Client: The target is a putative SPP1-family phage head-tail adaptor from Sphingopyxis.

Target sequence: MKPFVLDQKITLQRYTATQDEYGEEVRTWTDLGDERAKKFQGRGDERRQAAREQGTKTATFMMHSNARTRGLLVRDRIVHDGANWDITDVSDGSPQRGFLEATATRVVE

Starting nanobody: DVQLVESGGGLVQPGGSLRLSCAASESIVRRYLMAWYRQGPGEQRELVAVINLAGETEYADSVKGRFTISRDNAKNMVYLLMSNLRPEDTAVYYCNRNKGEPWGQGTQVTVSS

Consultant: Every structure and outcome we discuss is a computed prediction, not a measurement.

Client: Numbering sequentially along each chain, round one is p.Gly100Trp in CDR3, where the glycine has no steady target contact. Is it an upgrade for binding?

Consultant: No, it's a predicted downgrade. The variant has no reliable pose, so I can only suggest that the loop needs glycine's flexibility or small size. The starting design remains the baseline.

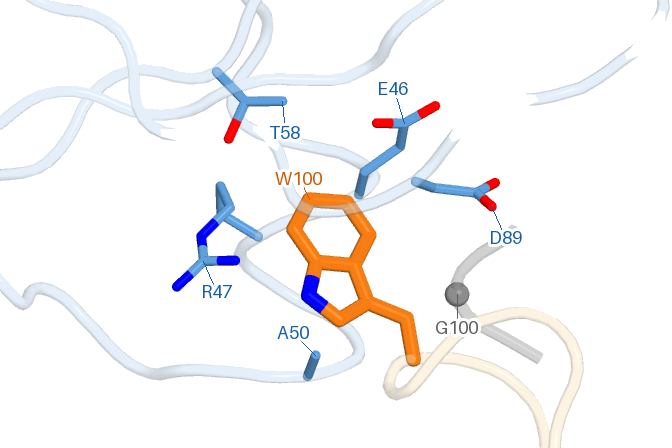
The p.Gly100Trp swap, with the old residue gray, the new one orange, and target Glu46, Arg47, Ala50, Thr58 and Asp89 blue. In every panel, a dashed line is a polar contact in that particular model; the description keeps to bonds found in a majority of the models.

Client: Neighbouring Lys99 also lacks a steady contact. Would ordering p.Lys99Arg give me a better binder?

Consultant: No, an equivalent one is expected. Arginine keeps the positive charge and rests against target Thr88, but that brings no clear gain, so the swap is left out.

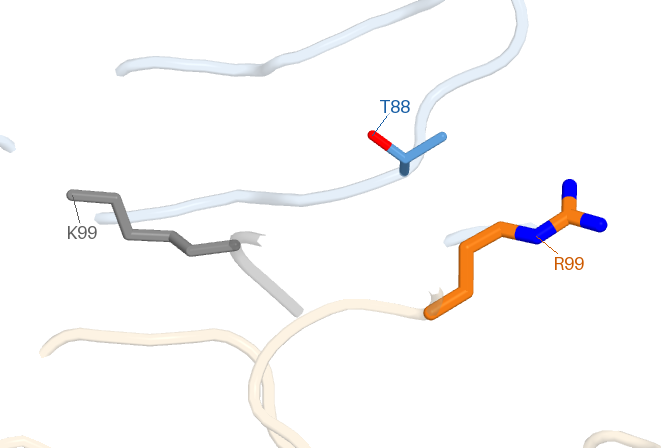
The p.Lys99Arg swap beside target Thr88, with the old binder overlaid on the new pose.

Client: In CDR1, Tyr32 touches target Ser91. In CDR2, Asn52 contacts target Gly71 and Leu73 and hydrogen-bonds to the Gly71 backbone. What is the expected outcome of p.Tyr32Met/p.Asn52Gln?

Consultant: Probably greatly diminished binding, with no dependable pose. Glutamine may be too long for asparagine's hydrogen bond, and methionine lacks tyrosine's ring, but their effects can't be separated.

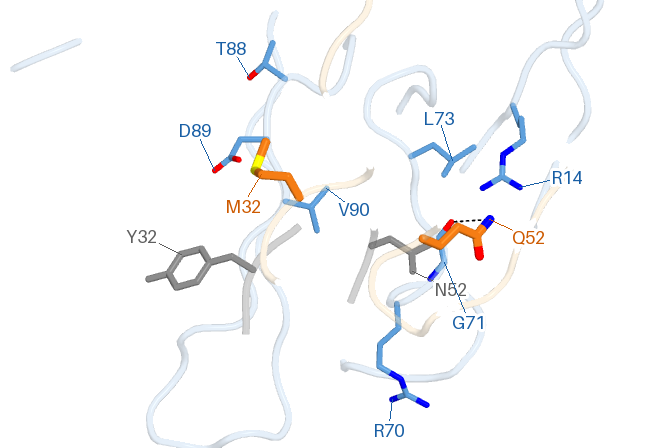
The p.Tyr32Met/p.Asn52Gln swaps, with target residues including Gly71, Leu73, Asp89 and Val90.

Client: CDR2's Leu53 nestles against target Arg70, Val90, Ser91 and Leu100, while binder Gly100 has no steady partner. Does p.Leu53Phe/p.Gly100Ser bring stronger binding?

Consultant: No, predicted binding weakens, and the binder's placement is uncertain. Phenylalanine might crowd leucine's niche, or serine might restrict CDR3.

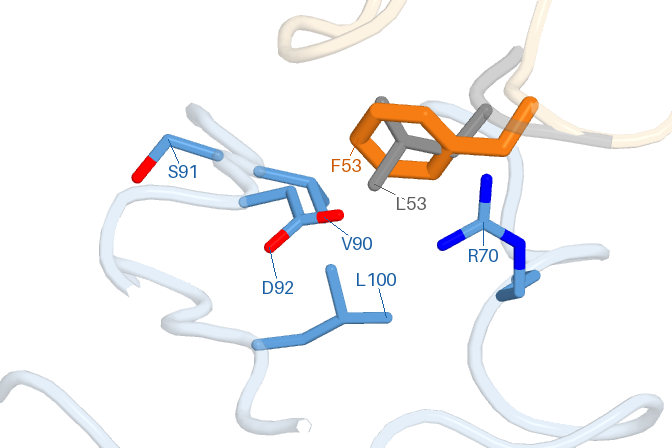
The p.Leu53Phe swap among target Arg70, Val90, Ser91, Asp92 and Leu100.

Client: Back to binder Lys99, with no lasting contact. Is p.Lys99Tyr an upgrade?

Consultant: No, it's modelled as a downgrade. An aromatic ring replaces a flexible, charged chain, but no trustworthy pose shows why that hurts.

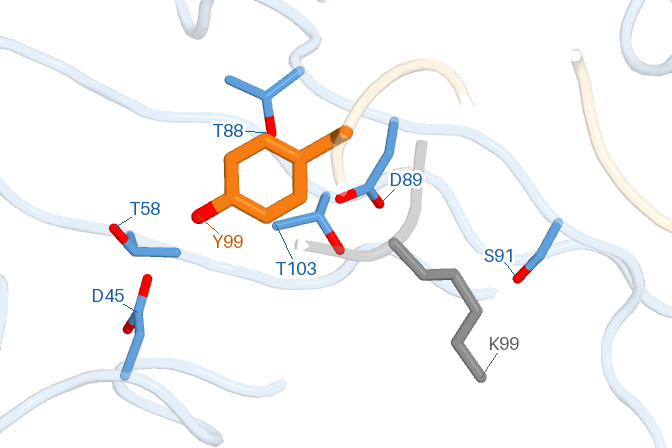
The p.Lys99Tyr variant overlaid on the baseline pose, near target Thr88, Asp89, Ser91 and Thr103.

Client: Would ordering p.Lys99Ile, replacing that same unengaged lysine, give me a better binder?

Consultant: No, a worse one is predicted, again without a settled pose. Since arginine is tolerated and two uncharged residues aren't, this position may prefer a flexible, positive side chain, perhaps because target Asp89 is nearby.

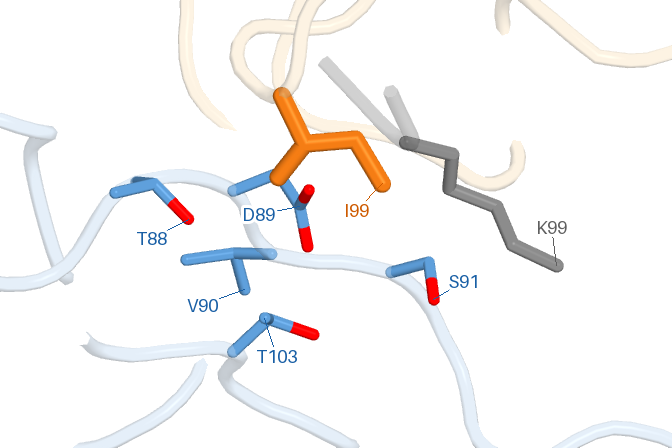
The p.Lys99Ile variant overlaid on the baseline pose, near target Thr88, Asp89, Val90 and Ser91.

Client: CDR2's Ala54 lies against target Arg70, and their backbones share a hydrogen bond. What should I expect from p.Ala54Thr?

Consultant: Probably diminished binding. The predicted pose is too uncertain to read, though a branched side chain could be awkward where backbones come so close. The baseline is still the starting design.

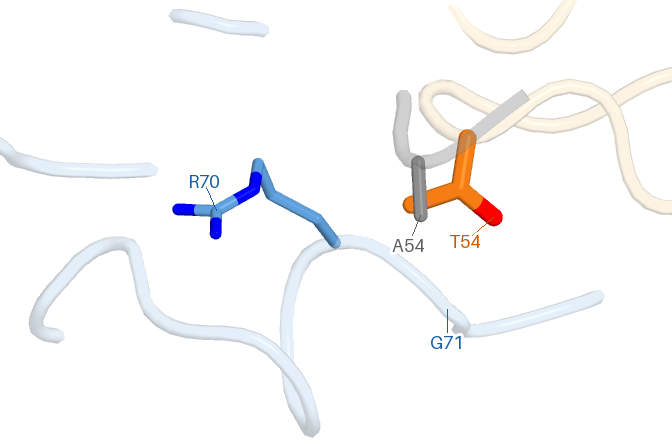
The p.Ala54Thr swap beside target Arg70 and Gly71.

Client: CDR1's Arg31 meets target Asp92 through packing, a salt bridge and a backbone hydrogen bond, and also hydrogen-bonds to target Ser94. Does p.Arg31His strengthen binding?

Consultant: Yes, stronger binding is predicted, and this becomes the baseline. Histidine keeps the backbone bond and makes another hydrogen bond to Asp92, giving up the salt bridge and Ser94. Binder Leu47 now touches target Val74, binder Lys99 reaches target Thr88, and binder Leu53 gains a backbone hydrogen bond to target Arg70 while leaving target Leu100. The shorter side chain may let the whole nanobody seat better.

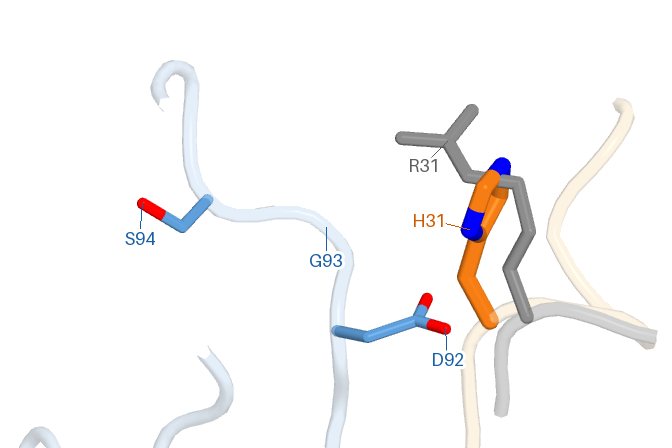
The p.Arg31His swap beside target Asp92, Gly93 and Ser94.

Client: CDR1's Leu33 contacts target Leu73, Val74 and Val90, pairing backbones with Val90. Binder Leu53 touches target Arg70, Val90 and Ser91. Is p.Leu33Pro/p.Leu53Asn an upgrade?

Consultant: No, it's a computed downgrade. Proline, which has no amide hydrogen, loses the Val90 bond, and the Val74 contact goes too. Asn53 holds only Arg70. Lost backbone pairing and reduced hydrophobic contact are both plausible causes.

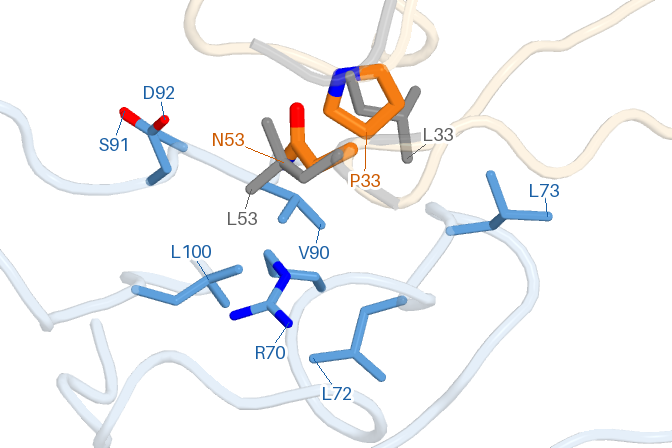
The p.Leu33Pro/p.Leu53Asn swaps, with target residues including Arg70, Leu73, Val90 and Ser91.

Client: Would p.Leu33His alone, replacing the leucine on that same hydrophobic patch, give me a better binder?

Consultant: No, a far worse one is predicted. Histidine keeps target Leu73 and Val90, including the backbone bond, and even adds a hydrogen bond to target Leu72's backbone, but loses Val74. Burying a polar ring among greasy side chains probably costs more than the new bond repays.

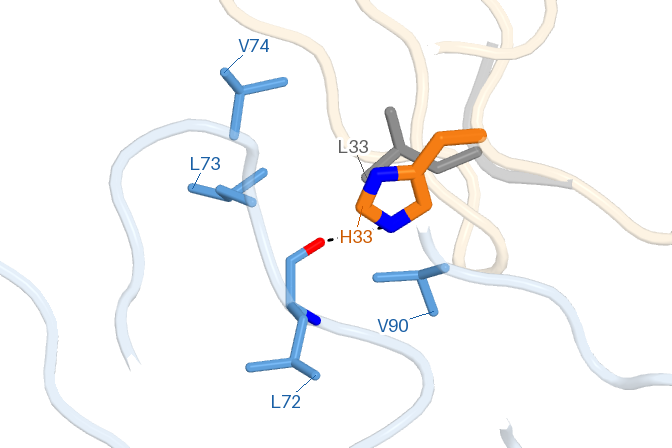
The p.Leu33His swap among target Leu72, Leu73, Val74 and Val90.

Client: Binder Tyr32 rests on target Ser91, and binder Ala54 pairs backbones with target Arg70. What is the expected outcome of p.Tyr32His/p.Ala54Tyr?

Consultant: Probably much diminished binding. In the model, His32 keeps Ser91 and adds a hydrogen bond to target Asp89. However, binder residues 53 and 54 lose their backbone bonds to Arg70, and Asn52 shifts from target Gly71 to Arg70. Tyrosine's bulk may displace CDR2, though either swap could contribute.

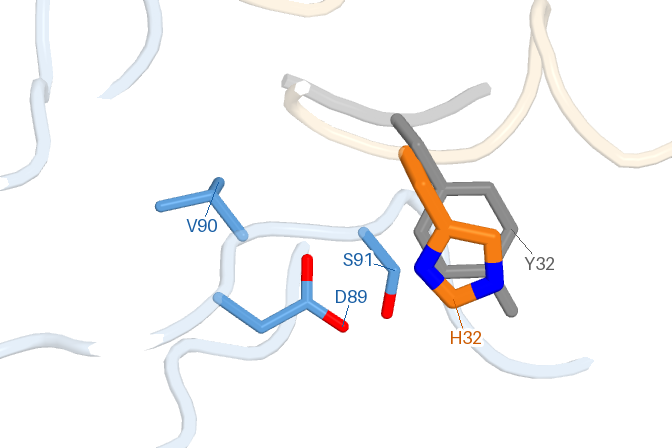
The p.Tyr32His swap beside target Asp89, Val90 and Ser91.

Client: Binder His31 hydrogen-bonds to target Asp92, next to Tyr32's contact with target Ser91. Does p.His31Tyr/p.Tyr32Ser bring stronger binding?

Consultant: No, modelled binding weakens sharply, and no convincing pose emerges. Enlarging one residue while shrinking its neighbour may spoil CDR1's fit. The baseline still carries only p.Arg31His.

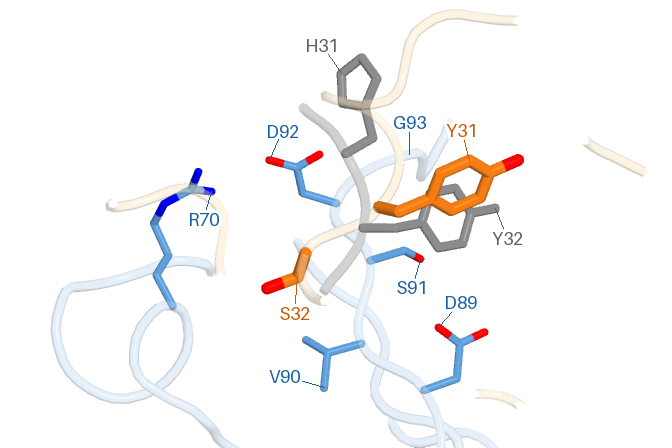
The p.His31Tyr/p.Tyr32Ser variant overlaid on the baseline pose, near target Asp89, Ser91, Asp92 and Gly93.

Client: CDR2's Val50 touches target Val74, and binder Lys99 now touches target Thr88. Is p.Val50Ala/p.Lys99Arg an upgrade?

Consultant: Yes, it's a predicted upgrade, and both swaps join the baseline. Ala50 only grazes Val74, while Arg99 pairs backbones with Thr88. Binder Glu58 gains a hydrogen bond to the Val74 backbone, and binder Leu53 reaches target Asp92 and Leu100. Trimming position 50 may allow a closer fit. Still, alanine is never tried alone, and arginine alone makes no difference on the starting design, so the credit belongs to the pair.

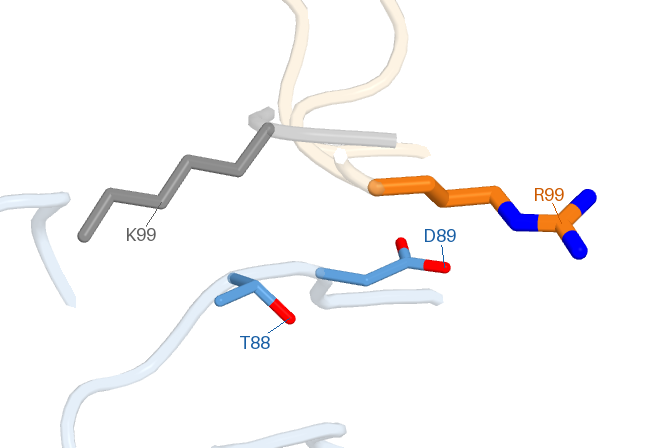
The p.Lys99Arg swap near target Thr88 and Asp89, with the old binder overlaid on the new pose.

Client: CDR3's Glu101 has no steady target contact. Would ordering p.Glu101Phe give me a better binder?

Consultant: No, an equivalent one is expected, so the baseline stays. Phenylalanine finds no stable partner either, although binder Arg97 gains a salt bridge with target Asp89.

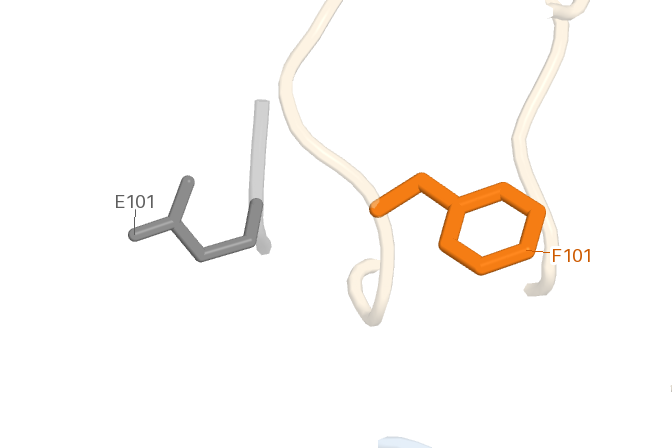
The p.Glu101Phe swap, with the old binder overlaid on the new pose and no target residue close enough to draw.

Client: With binder Tyr32 still on target Ser91 and binder Ala54 bonded to target Arg70, what do you expect from p.Tyr32Met/p.Ala54Asp?

Consultant: I expect greatly diminished binding. Met32 keeps Ser91, and Asp54 forms a salt bridge with Arg70 but loses the backbone bond. Binder Leu53 also comes away from target Ser91 and Leu100. Charge pairing may be a poor substitute for a close backbone fit, though methionine could share the blame.

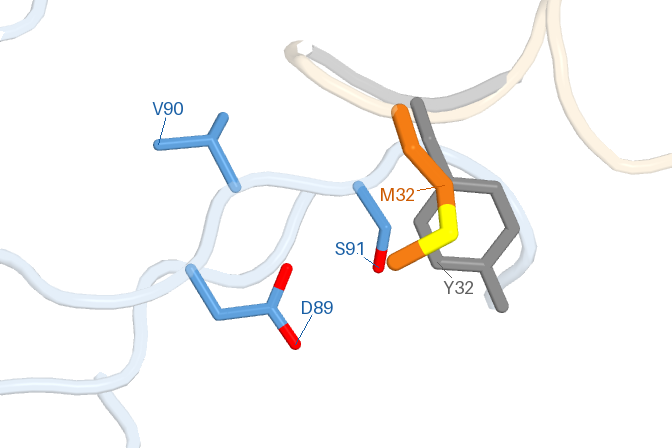
The p.Tyr32Met swap beside target Asp89, Val90 and Ser91.

Client: Binder Glu101 remains without a steady partner. Does p.Glu101Ser bring stronger binding?

Consultant: Yes, stronger binding is predicted, and the swap is kept. Serine makes no lasting target contact itself, but binder Arg97 forms a salt bridge with target Asp89, binder Tyr32 also reaches Asp89, and binder Asn98 touches target Val74. Removing a negative charge may free Arg97. Yet phenylalanine yields that bridge without a gain, so serine's small size or polarity probably matters too.

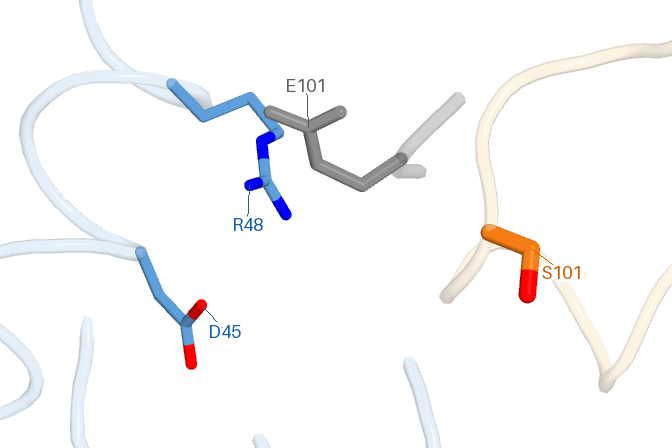
The p.Glu101Ser swap with target Asp45 and Arg48.

Client: Which design is best overall?

Consultant: The one carrying p.Arg31His/p.Val50Ala/p.Lys99Arg/p.Glu101Ser. It is predicted to bind far better than the start, with a confidently modelled interface.

Final sequence: DVQLVESGGGLVQPGGSLRLSCAASESIVRHYLMAWYRQGPGEQRELVAAINLAGETEYADSVKGRFTISRDNAKNMVYLLMSNLRPEDTAVYYCNRNRGSPWGQGTQVTVSS

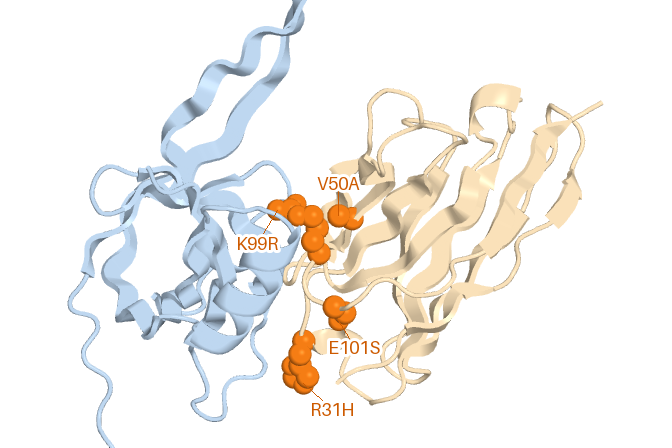
The final complex, with the target pale blue, the binder pale orange, and side chains that differ from the start as orange spheres.

Client: What does this target want from a binder?

Consultant: The predictions favor backbone pairing around a hydrophobic centre. Binder His31 and Leu33 pair with target Asp92 and Val90, respectively, binder Arg99 and Gly100 with target Thr88, and binder Ala54 with target Arg70. Aliphatic side chains suit the middle, where binder Leu33 covers target Leu73 and Val90, framework Leu47 meets target Val74, and binder Leu53 reaches target Leu100. Around them, binder Asn52 hydrogen-bonds to the backbone of target Gly71 and Leu72, while binder Glu58 and Arg97 form salt bridges with target Arg75 and Asp89.

On the binder, they also favor histidine at 31, a small polar residue at 101, and alanine at 50 together with arginine at 99. Tyr32, Asn52 and Leu53 look worth keeping, although they are only ever changed in pairs. They disfavor a polar ring at 33, uncharged bulk at 99, and anything larger at 54 or 100. Above all, they warn against trading backbone pairing or hydrophobic fit for an extra hydrogen bond or salt bridge.